# Substitutions in a nanobody against an HP0268 domain-containing protein

The target was an HP0268 domain-containing protein, possibly a single domain of it, and the binder was a 120-residue nanobody. All structures, and all judgments of whether binding rose, fell or held, came from computation rather than measurement.

Target sequence: MTLKLAKQTKTAKQKTITLEEMEKELAKNNGQKIFYFDHDNPHKDMKAVIEHFEDEGYSVYFKEVRFGLDENDYLYEVHIL

Starting design: QVQLVESGGGLVQAGGSLRLSCAASGSLSNVYMVGWYRQAPGKQREVVATSWSGGSLKYADSVKGRFTISRDNDKNTVDLQMNNLKPEDTADYYCRAIKIDDLGTLYDYWGQGTQVTVSS

Computed backbone of the complex, before any changes:
């Protein structure tokens, strides 16, 4: 499963991360990390990410975050711990 | 790491103009968003103007046509030109920058603020 990361800039090429890469990042960060994803990830995929890490024994917190004035300018925040 | 320092605030009569400047200690050329926010006494902090990478500029309805946000990537500054100021523009003004790295980590930077007072 591959997820679209939040773009570093609005014009940046879309970068992705796999669940395996997320697990490696968690291991580097003492089993906890906050990830930011593009809102173009399907809702089904976001649910699957949450369920994957919950099944592995993590607590997972999900929310939409906004930084500006455009109603379409939001990111998905996933806090895994 | 980015540090932000605002300047240019002060007392001005209604109808006047001020130019706020935000100096950054690091590069602003590759940020996700940079913007100006304000907080009036007893109110919540609100977005005033944002500049997104790729040149998109967004403004709160209350300031459209009066305020202009601009960047200077050579000086690492973000300015807010405020024209036709009104008493309701009285607030502390804050600069904000958001950076996102290639692993999806978000860094949220705020300045300490500069005060603008508009007298009637």

Numbering is sequential along each chain and follows no antibody scheme. The starting binder used all three CDR loops. Its Met33, Ile98 and Leu106 gathered around the target's Phe67, while its Val47 and Lys58 rested on the target's Leu69. CDR2 met the target loop at Thr9 and Lys10, and CDR3 reached target residues Ala6, Lys15, Glu25, Lys33 and Tyr36. Each step modified the working design, meaning the best one so far.

## 1. Y32L, D101Y and D102A

The binder's Tyr32 lay against target Leu75, Asp101 grazed target Gln8, and Asp102 rested on target Lys15. After these substitutions, the binder was predicted to bind far more loosely, and the starting design stayed.

Leu32 met target Thr9 instead, while Tyr101 and Ala102 only brushed Gln8. The binder's Lys58 left target Leu69 and approached target Lys10. Repulsion between the lysines may have contributed, but no single substitution could be blamed.

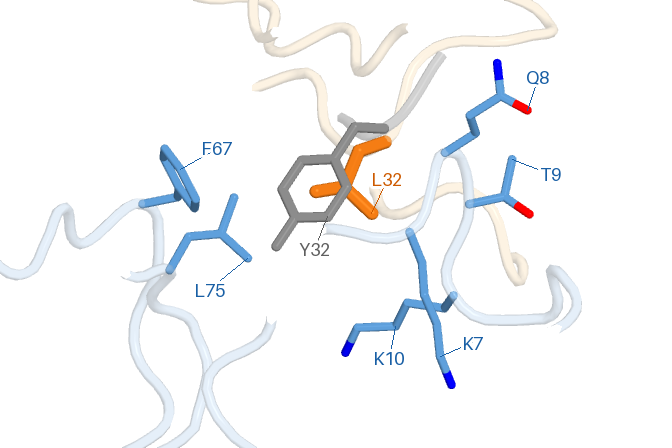
Y32L near target Thr9, Phe67 and Leu75, with the old side chain gray, the new one orange and target residues blue. Throughout, dashed lines are the polar contacts of just the one model drawn; only those that persist from model to model count as bonds in the text.

## 2. D102E

The binder's Asp102, which rested on target Lys15, was lengthened to glutamate. Predicted affinity was essentially unchanged, so aspartate remained.

Glu102 formed a salt bridge with Lys15 and touched target Gln8. Such ion pairs often yield little when water competes for both charges, which may have applied here.

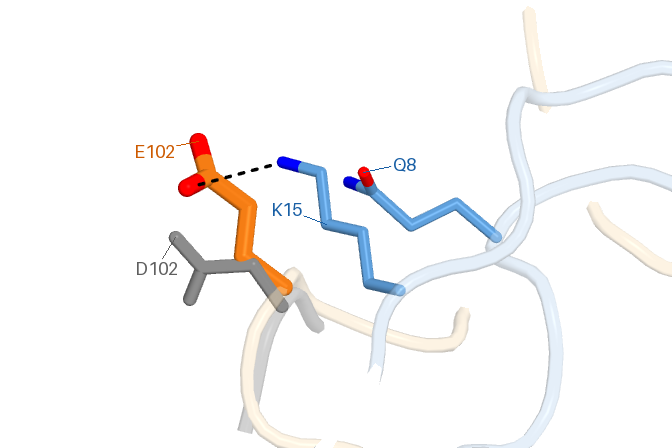
D102E with target Gln8 and Lys15.

## 3. Y32L, Y59I and G104N

The binder's Tyr32 contacted target Leu75, Tyr59 skimmed target Leu69, and Gly104 made a backbone-to-backbone hydrogen bond with target Tyr36. The variant was a better predicted binder and became the working design.

Leu32 settled against target Thr9 and Phe67, and Ile59 stayed peripheral. Asn104 both bonded to the Tyr36 backbone and packed against that residue. The binder's Ile100 gained target Lys7, Gln8 and Leu75, although CDR3 lost contacts with target Lys15 and Lys33, and its Leu106 left Phe67. The new packing plausibly outweighed those losses. Y32L had also appeared in step 1, so its presence alone did not decide the outcome.

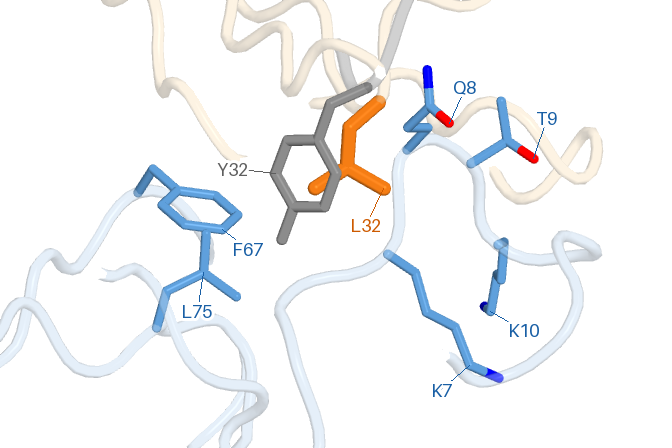
Y32L beside target Thr9, Lys10, Phe67 and Leu75.

## 4. G54K, I100Q and D102G

The binder's Ile100 nestled among target Ala6, Lys7, Gln8 and Leu75. Gly54 lightly touched target Lys10, and Asp102 skirted target Gln8 and Lys15. With these substitutions, modelled binding was much looser, and they were discarded.

The variant could not be placed reliably on the target, leaving no contacts to interpret. Losing a hydrophobic side chain, adding positive charge near Lys10 and loosening CDR3 with glycine were all possible causes.

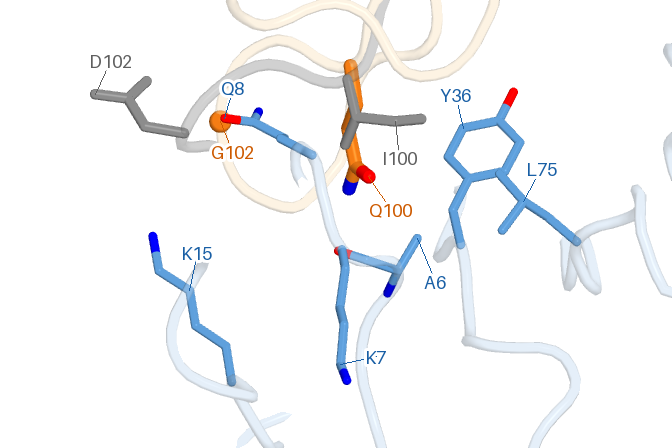
I100Q and D102G with target Ala6, Lys7, Gln8, Lys15 and Leu75.

## 5. L106D

The binder's Leu106 lay against Tyr36, on a target strand. Predicted affinity after L106D was sharply reduced, and leucine stayed.

Asp106 held no lasting contact, and the binder's Ile100 lost target Leu75. New hydrogen bonds from binder residues 100 to 102 to target Gln8 did not compensate. A short, charged side chain probably suited this aromatic and aliphatic surface poorly.

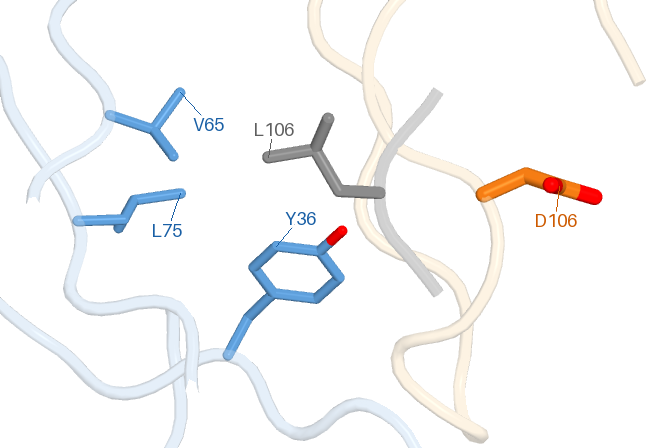
L106D with target Tyr36, Val65 and Leu75.

## 6. L106A

The same binder leucine, next to target Tyr36, was trimmed to alanine. This variant was a worse predicted binder than the working design and was dropped.

Ala106 still touched Tyr36, but the binder's Ile100 again lost target Leu75. The penalty was smaller than with aspartate, suggesting that both nonpolar character and bulk mattered here.

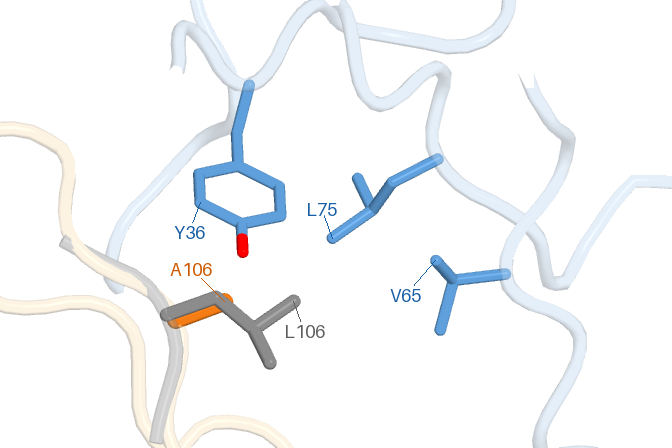
L106A with target Tyr36, Val65 and Leu75.

## 7. R96V

In CDR3, the binder's Arg96 hydrogen-bonded to the backbone of target Arg66 and leaned on target Phe67. After R96V, the binder was expected to bind more loosely, so arginine was retained.

Val96 made no persistent contact, and the binder's Lys58 came off target Asp70. Valine probably lacked the reach, and it has no side-chain donor to replace arginine's hydrogen bond.

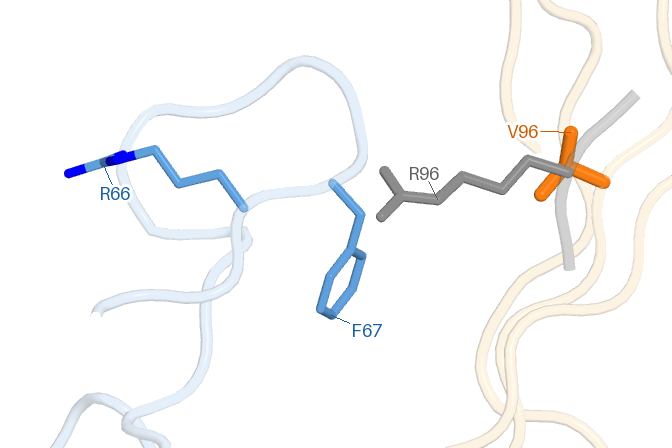
R96V with target Arg66 and Phe67.

## 8. W52L

In the working design, Trp52 of CDR2 contacted target Phe67 and Asp73. Computed affinity improved after W52L, which was carried forward.

Leu52 kept Phe67 and exchanged Asp73 for target Lys10, while the binder's Ile100 gained a backbone hydrogen bond to target Gln8. Leucine may have fitted between the phenyl ring and lysine's hydrocarbon stem more comfortably than the bulky indole.

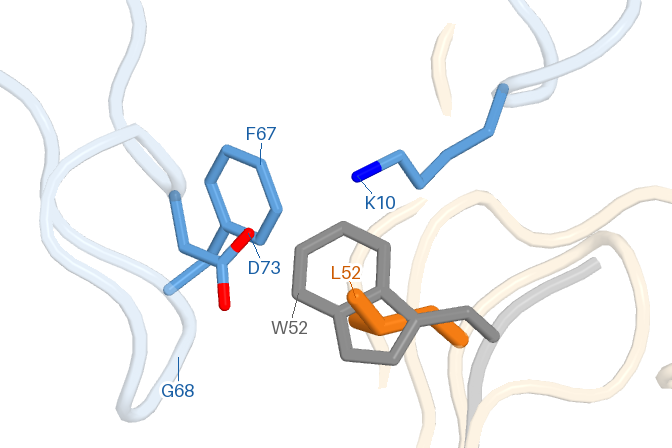
W52L with target Lys10, Phe67, Gly68 and Asp73.

## 9. D102E

The binder's Asp102, now only grazing target Gln8 and Lys15, was again changed to glutamate. The variant was predicted to be about as good a binder as the working design, which stayed.

Glu102 was equally marginal and formed no salt bridge this time. The binder's Ile100 lost its hydrogen bond to Gln8 with no evident penalty, so that bond was probably not decisive.

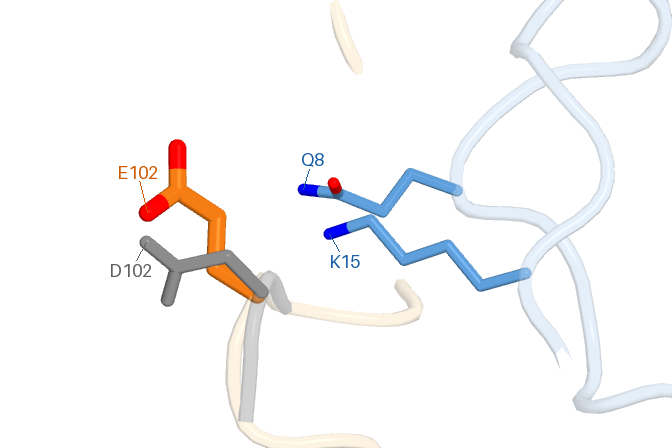
D102E alongside target Gln8 and Lys15.

## 10. N30W, M33Q and D101E

The binder's Met33 sat against target Phe67, Asn30 brushed target Gln8 and Thr9, and Asp101 brushed Gln8. After these substitutions, predicted binding was far looser, and none was kept.

Trp30 and Glu101 hardly engaged the target, and the binder's Leu106 replaced Ile100 against target Leu75. Gln33 still touched Phe67, but its polar amide may have suited the ring less than methionine did. Its share of the loss could not be separated.

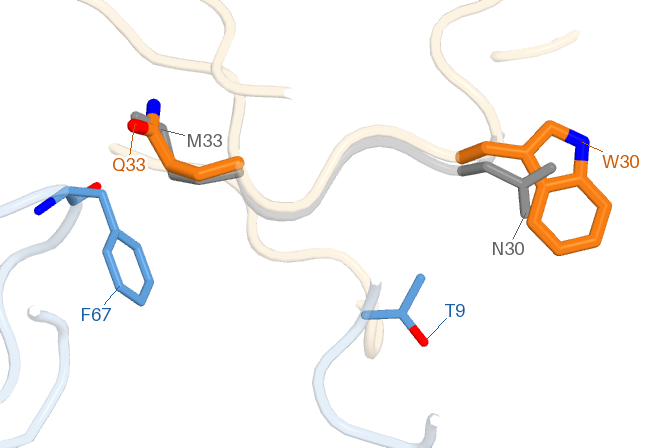
M33Q and N30W with target Thr9 and Phe67.

## 11. L32F, I59N and D102N

The binder's Leu32 contacted target Thr9, Lys10 and Phe67. Ile59 skimmed target Leu69, and Asp102 skimmed target Gln8 and Lys15. Predicted affinity was about unchanged, and the working design stood.

Phe32 kept only Phe67, and both asparagines remained peripheral. The binder's Val47 gained target Gly68 as its Lys58 left Leu69. Position 32 apparently tolerated another large hydrophobic residue, though opposing effects could have cancelled.

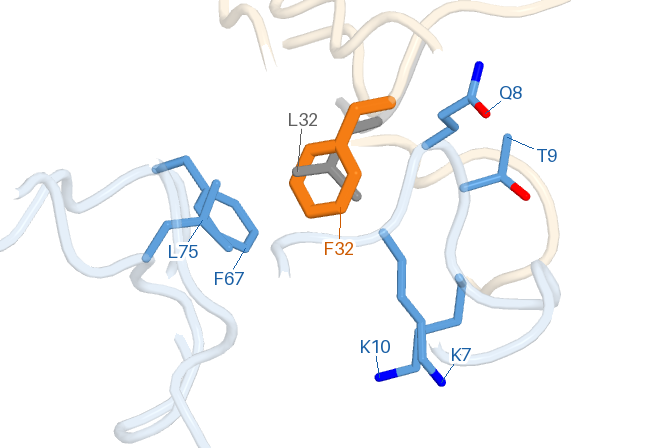
L32F with target Thr9, Lys10, Phe67 and Leu75.

## 12. I100L

The binder's Ile100 packed against target Gln8 and Leu75, and its backbone bonded to Gln8. The I100L variant was a poorer predicted binder and was set aside.

Leu100 kept the hydrogen bond and touched target Ala6, Lys7, Gln8 and Tyr36, but not Leu75. Wider contact therefore did not help. Isoleucine branches closer to the backbone, which may have given a better fit or a steadier loop.

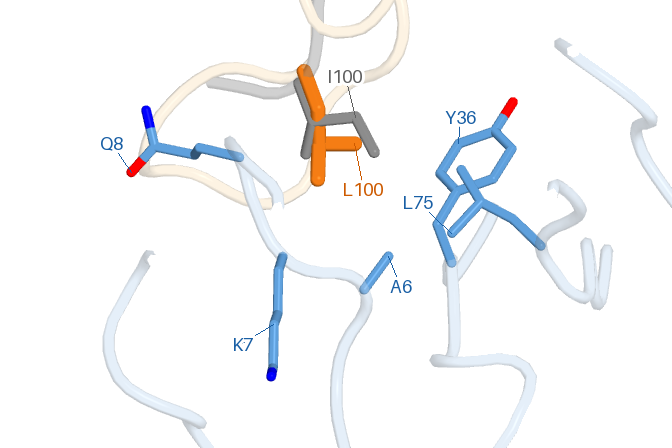
I100L with target Ala6, Lys7, Gln8, Tyr36 and Leu75.

## 13. L32S, S53D and D102L

The binder's Leu32 spanned target Thr9, Lys10 and Phe67. Ser53 touched Thr9 and bonded to the Lys10 backbone, while Asp102 grazed target Gln8 and Lys15. With these substitutions, the binder was expected to bind much more loosely, and they were rejected.

Ser32 traded its packing for a hydrogen bond to the Gln8 backbone. Asp53 retained serine's contacts, and Leu102 displaced the binder's Ile100 from Gln8. Lost hydrophobic cover on Phe67 was a plausible but unisolated cause.

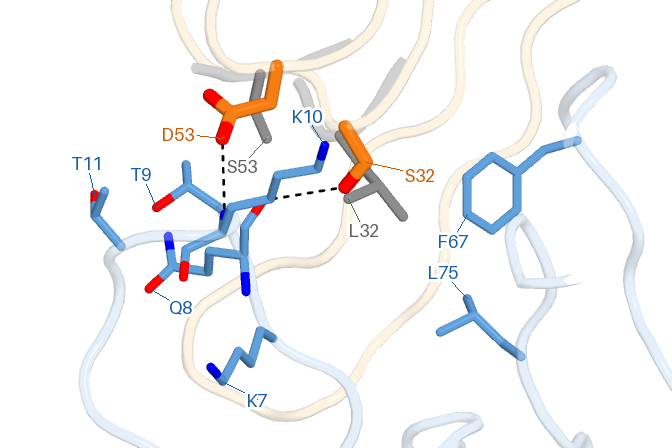
L32S and S53D with target Gln8, Thr9, Lys10 and Phe67.

## 14. V31F, S53H and D102N

The binder's Val31 lightly touched target Gln8 and Thr9, Ser53 engaged Thr9 and the backbone of target Lys10, and Asp102 skirted Gln8 and target Lys15. Modelled affinity improved, and this variant became the working design.

His53 rested on Thr9 and made a backbone-to-backbone hydrogen bond with Lys10. Phe31 had no stable contact, and Asn102 stayed marginal. The binder's Leu32 gained Gln8, and its Leu106 took over target Leu75 from Ile100. Subtle repacking may have helped, but the contacts singled out no substitution.

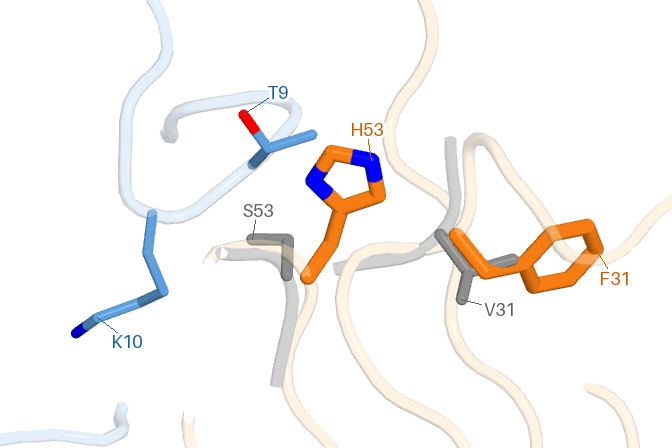
S53H and V31F with target Thr9 and Lys10.

## 15. L32I, L52P and H53Y

The binder's Leu32 covered target Gln8 through Lys10 and Phe67, Leu52 bridged Lys10 and Phe67, and His53 held Thr9 and the Lys10 backbone. The variant was a weaker predicted binder and was not adopted.

Ile32 retained only Phe67, Pro52 lost steady contact, and Tyr53 merely brushed Thr9 and Lys10. The weakened hold on this target loop probably explained the decline, perhaps because proline reshaped CDR2.

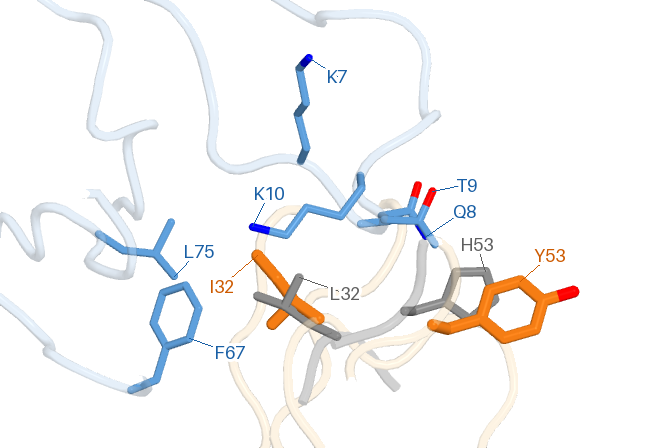
L32I and H53Y with target Gln8, Thr9, Lys10 and Phe67.

## 16. N104G

The binder's Asn104, which packed against target Tyr36 and bonded to its backbone, was returned to glycine. Binding was predicted to loosen, so asparagine stayed.

Gly104 scarcely touched Tyr36, and the binder's Leu106 lost target Leu75. This reversal isolated one substitution from step 3 and suggested that asparagine helped seat CDR3 against the target strand.

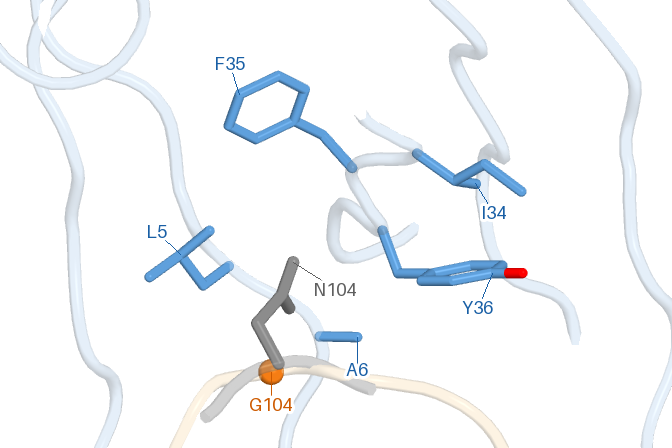
N104G with target Ile34, Phe35 and Tyr36.

## 17. T50S

In CDR2, the binder's Thr50 lay at the fringe of target Phe67, Gly68 and Leu69. Predicted affinity after T50S was roughly unchanged, and threonine was kept.

Ser50 still grazed Gly68 and Leu69, so the missing methyl group probably contributed little.

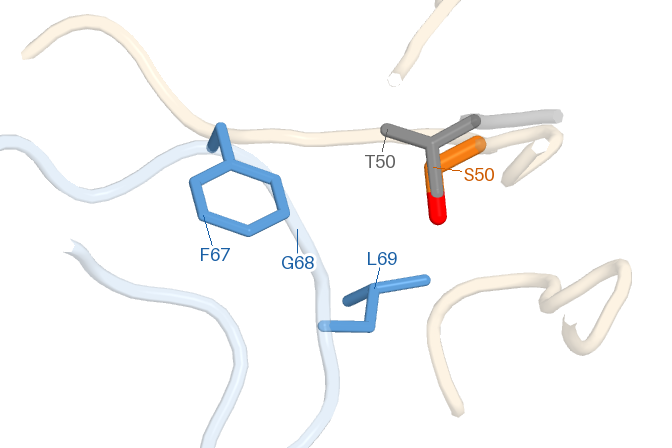
T50S with target Phe67, Gly68 and Leu69.

## The final design

The best design came from step 14 and carried V31F, Y32L, W52L, S53H, Y59I, D102N and G104N. It was predicted to bind far better than the starting design, with a confidently modelled interface.

Final sequence: QVQLVESGGGLVQAGGSLRLSCAASGSLSNFLMVGWYRQAPGKQREVVATSLHGGSLKIADSVKGRFTISRDNDKNTVDLQMNNLKPEDTADYYCRAIKIDNLNTLYDYWGQGTQVTVSS

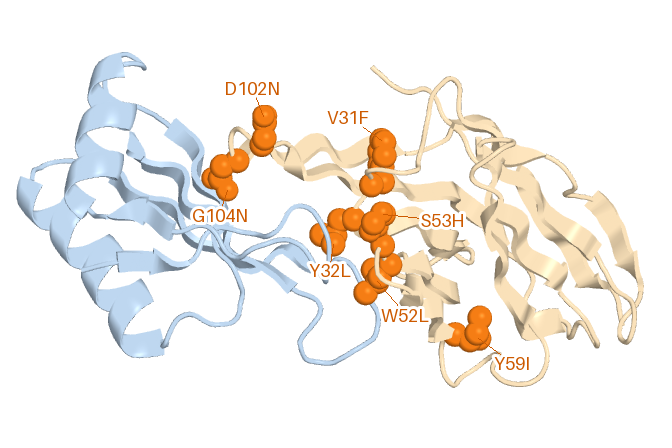
The final complex, with the target pale blue, the binder pale orange and side chains that differ from the start as orange spheres.

## What the predictions favor

The predictions favored hydrophobic cover around target Phe67, supplied by the binder's Leu32, Met33, Leu52 and Ile98. Leucine was preferred to tryptophan at 52, and phenylalanine seemed tolerable at 32. On the target loop from Gln8 to Lys10, they favored packing combined with backbone hydrogen bonds, as made by the binder's His53 and Ile100. Even leucine fell short of isoleucine at 100.

At target Tyr36 and Leu75, the favored binder residues were asparagine at 104 and a bulky nonpolar residue at 106. Binder position 96 was best served by a long donor, arginine, reaching the backbone of target Arg66. The binder's Val47 and Lys58 covered target Leu69, and Lys58 formed a salt bridge with target Asp70, though neither was varied.

The predictions argued against shrinking binder positions 96, 104 or 106, and especially against aspartate at 106. Polar residues at 32, 33 and 100, and proline at 52, also looked risky, but appeared only alongside other substitutions. Conservative changes at the binder's edge, at 50 and 102, made little predicted difference, even when one added a salt bridge.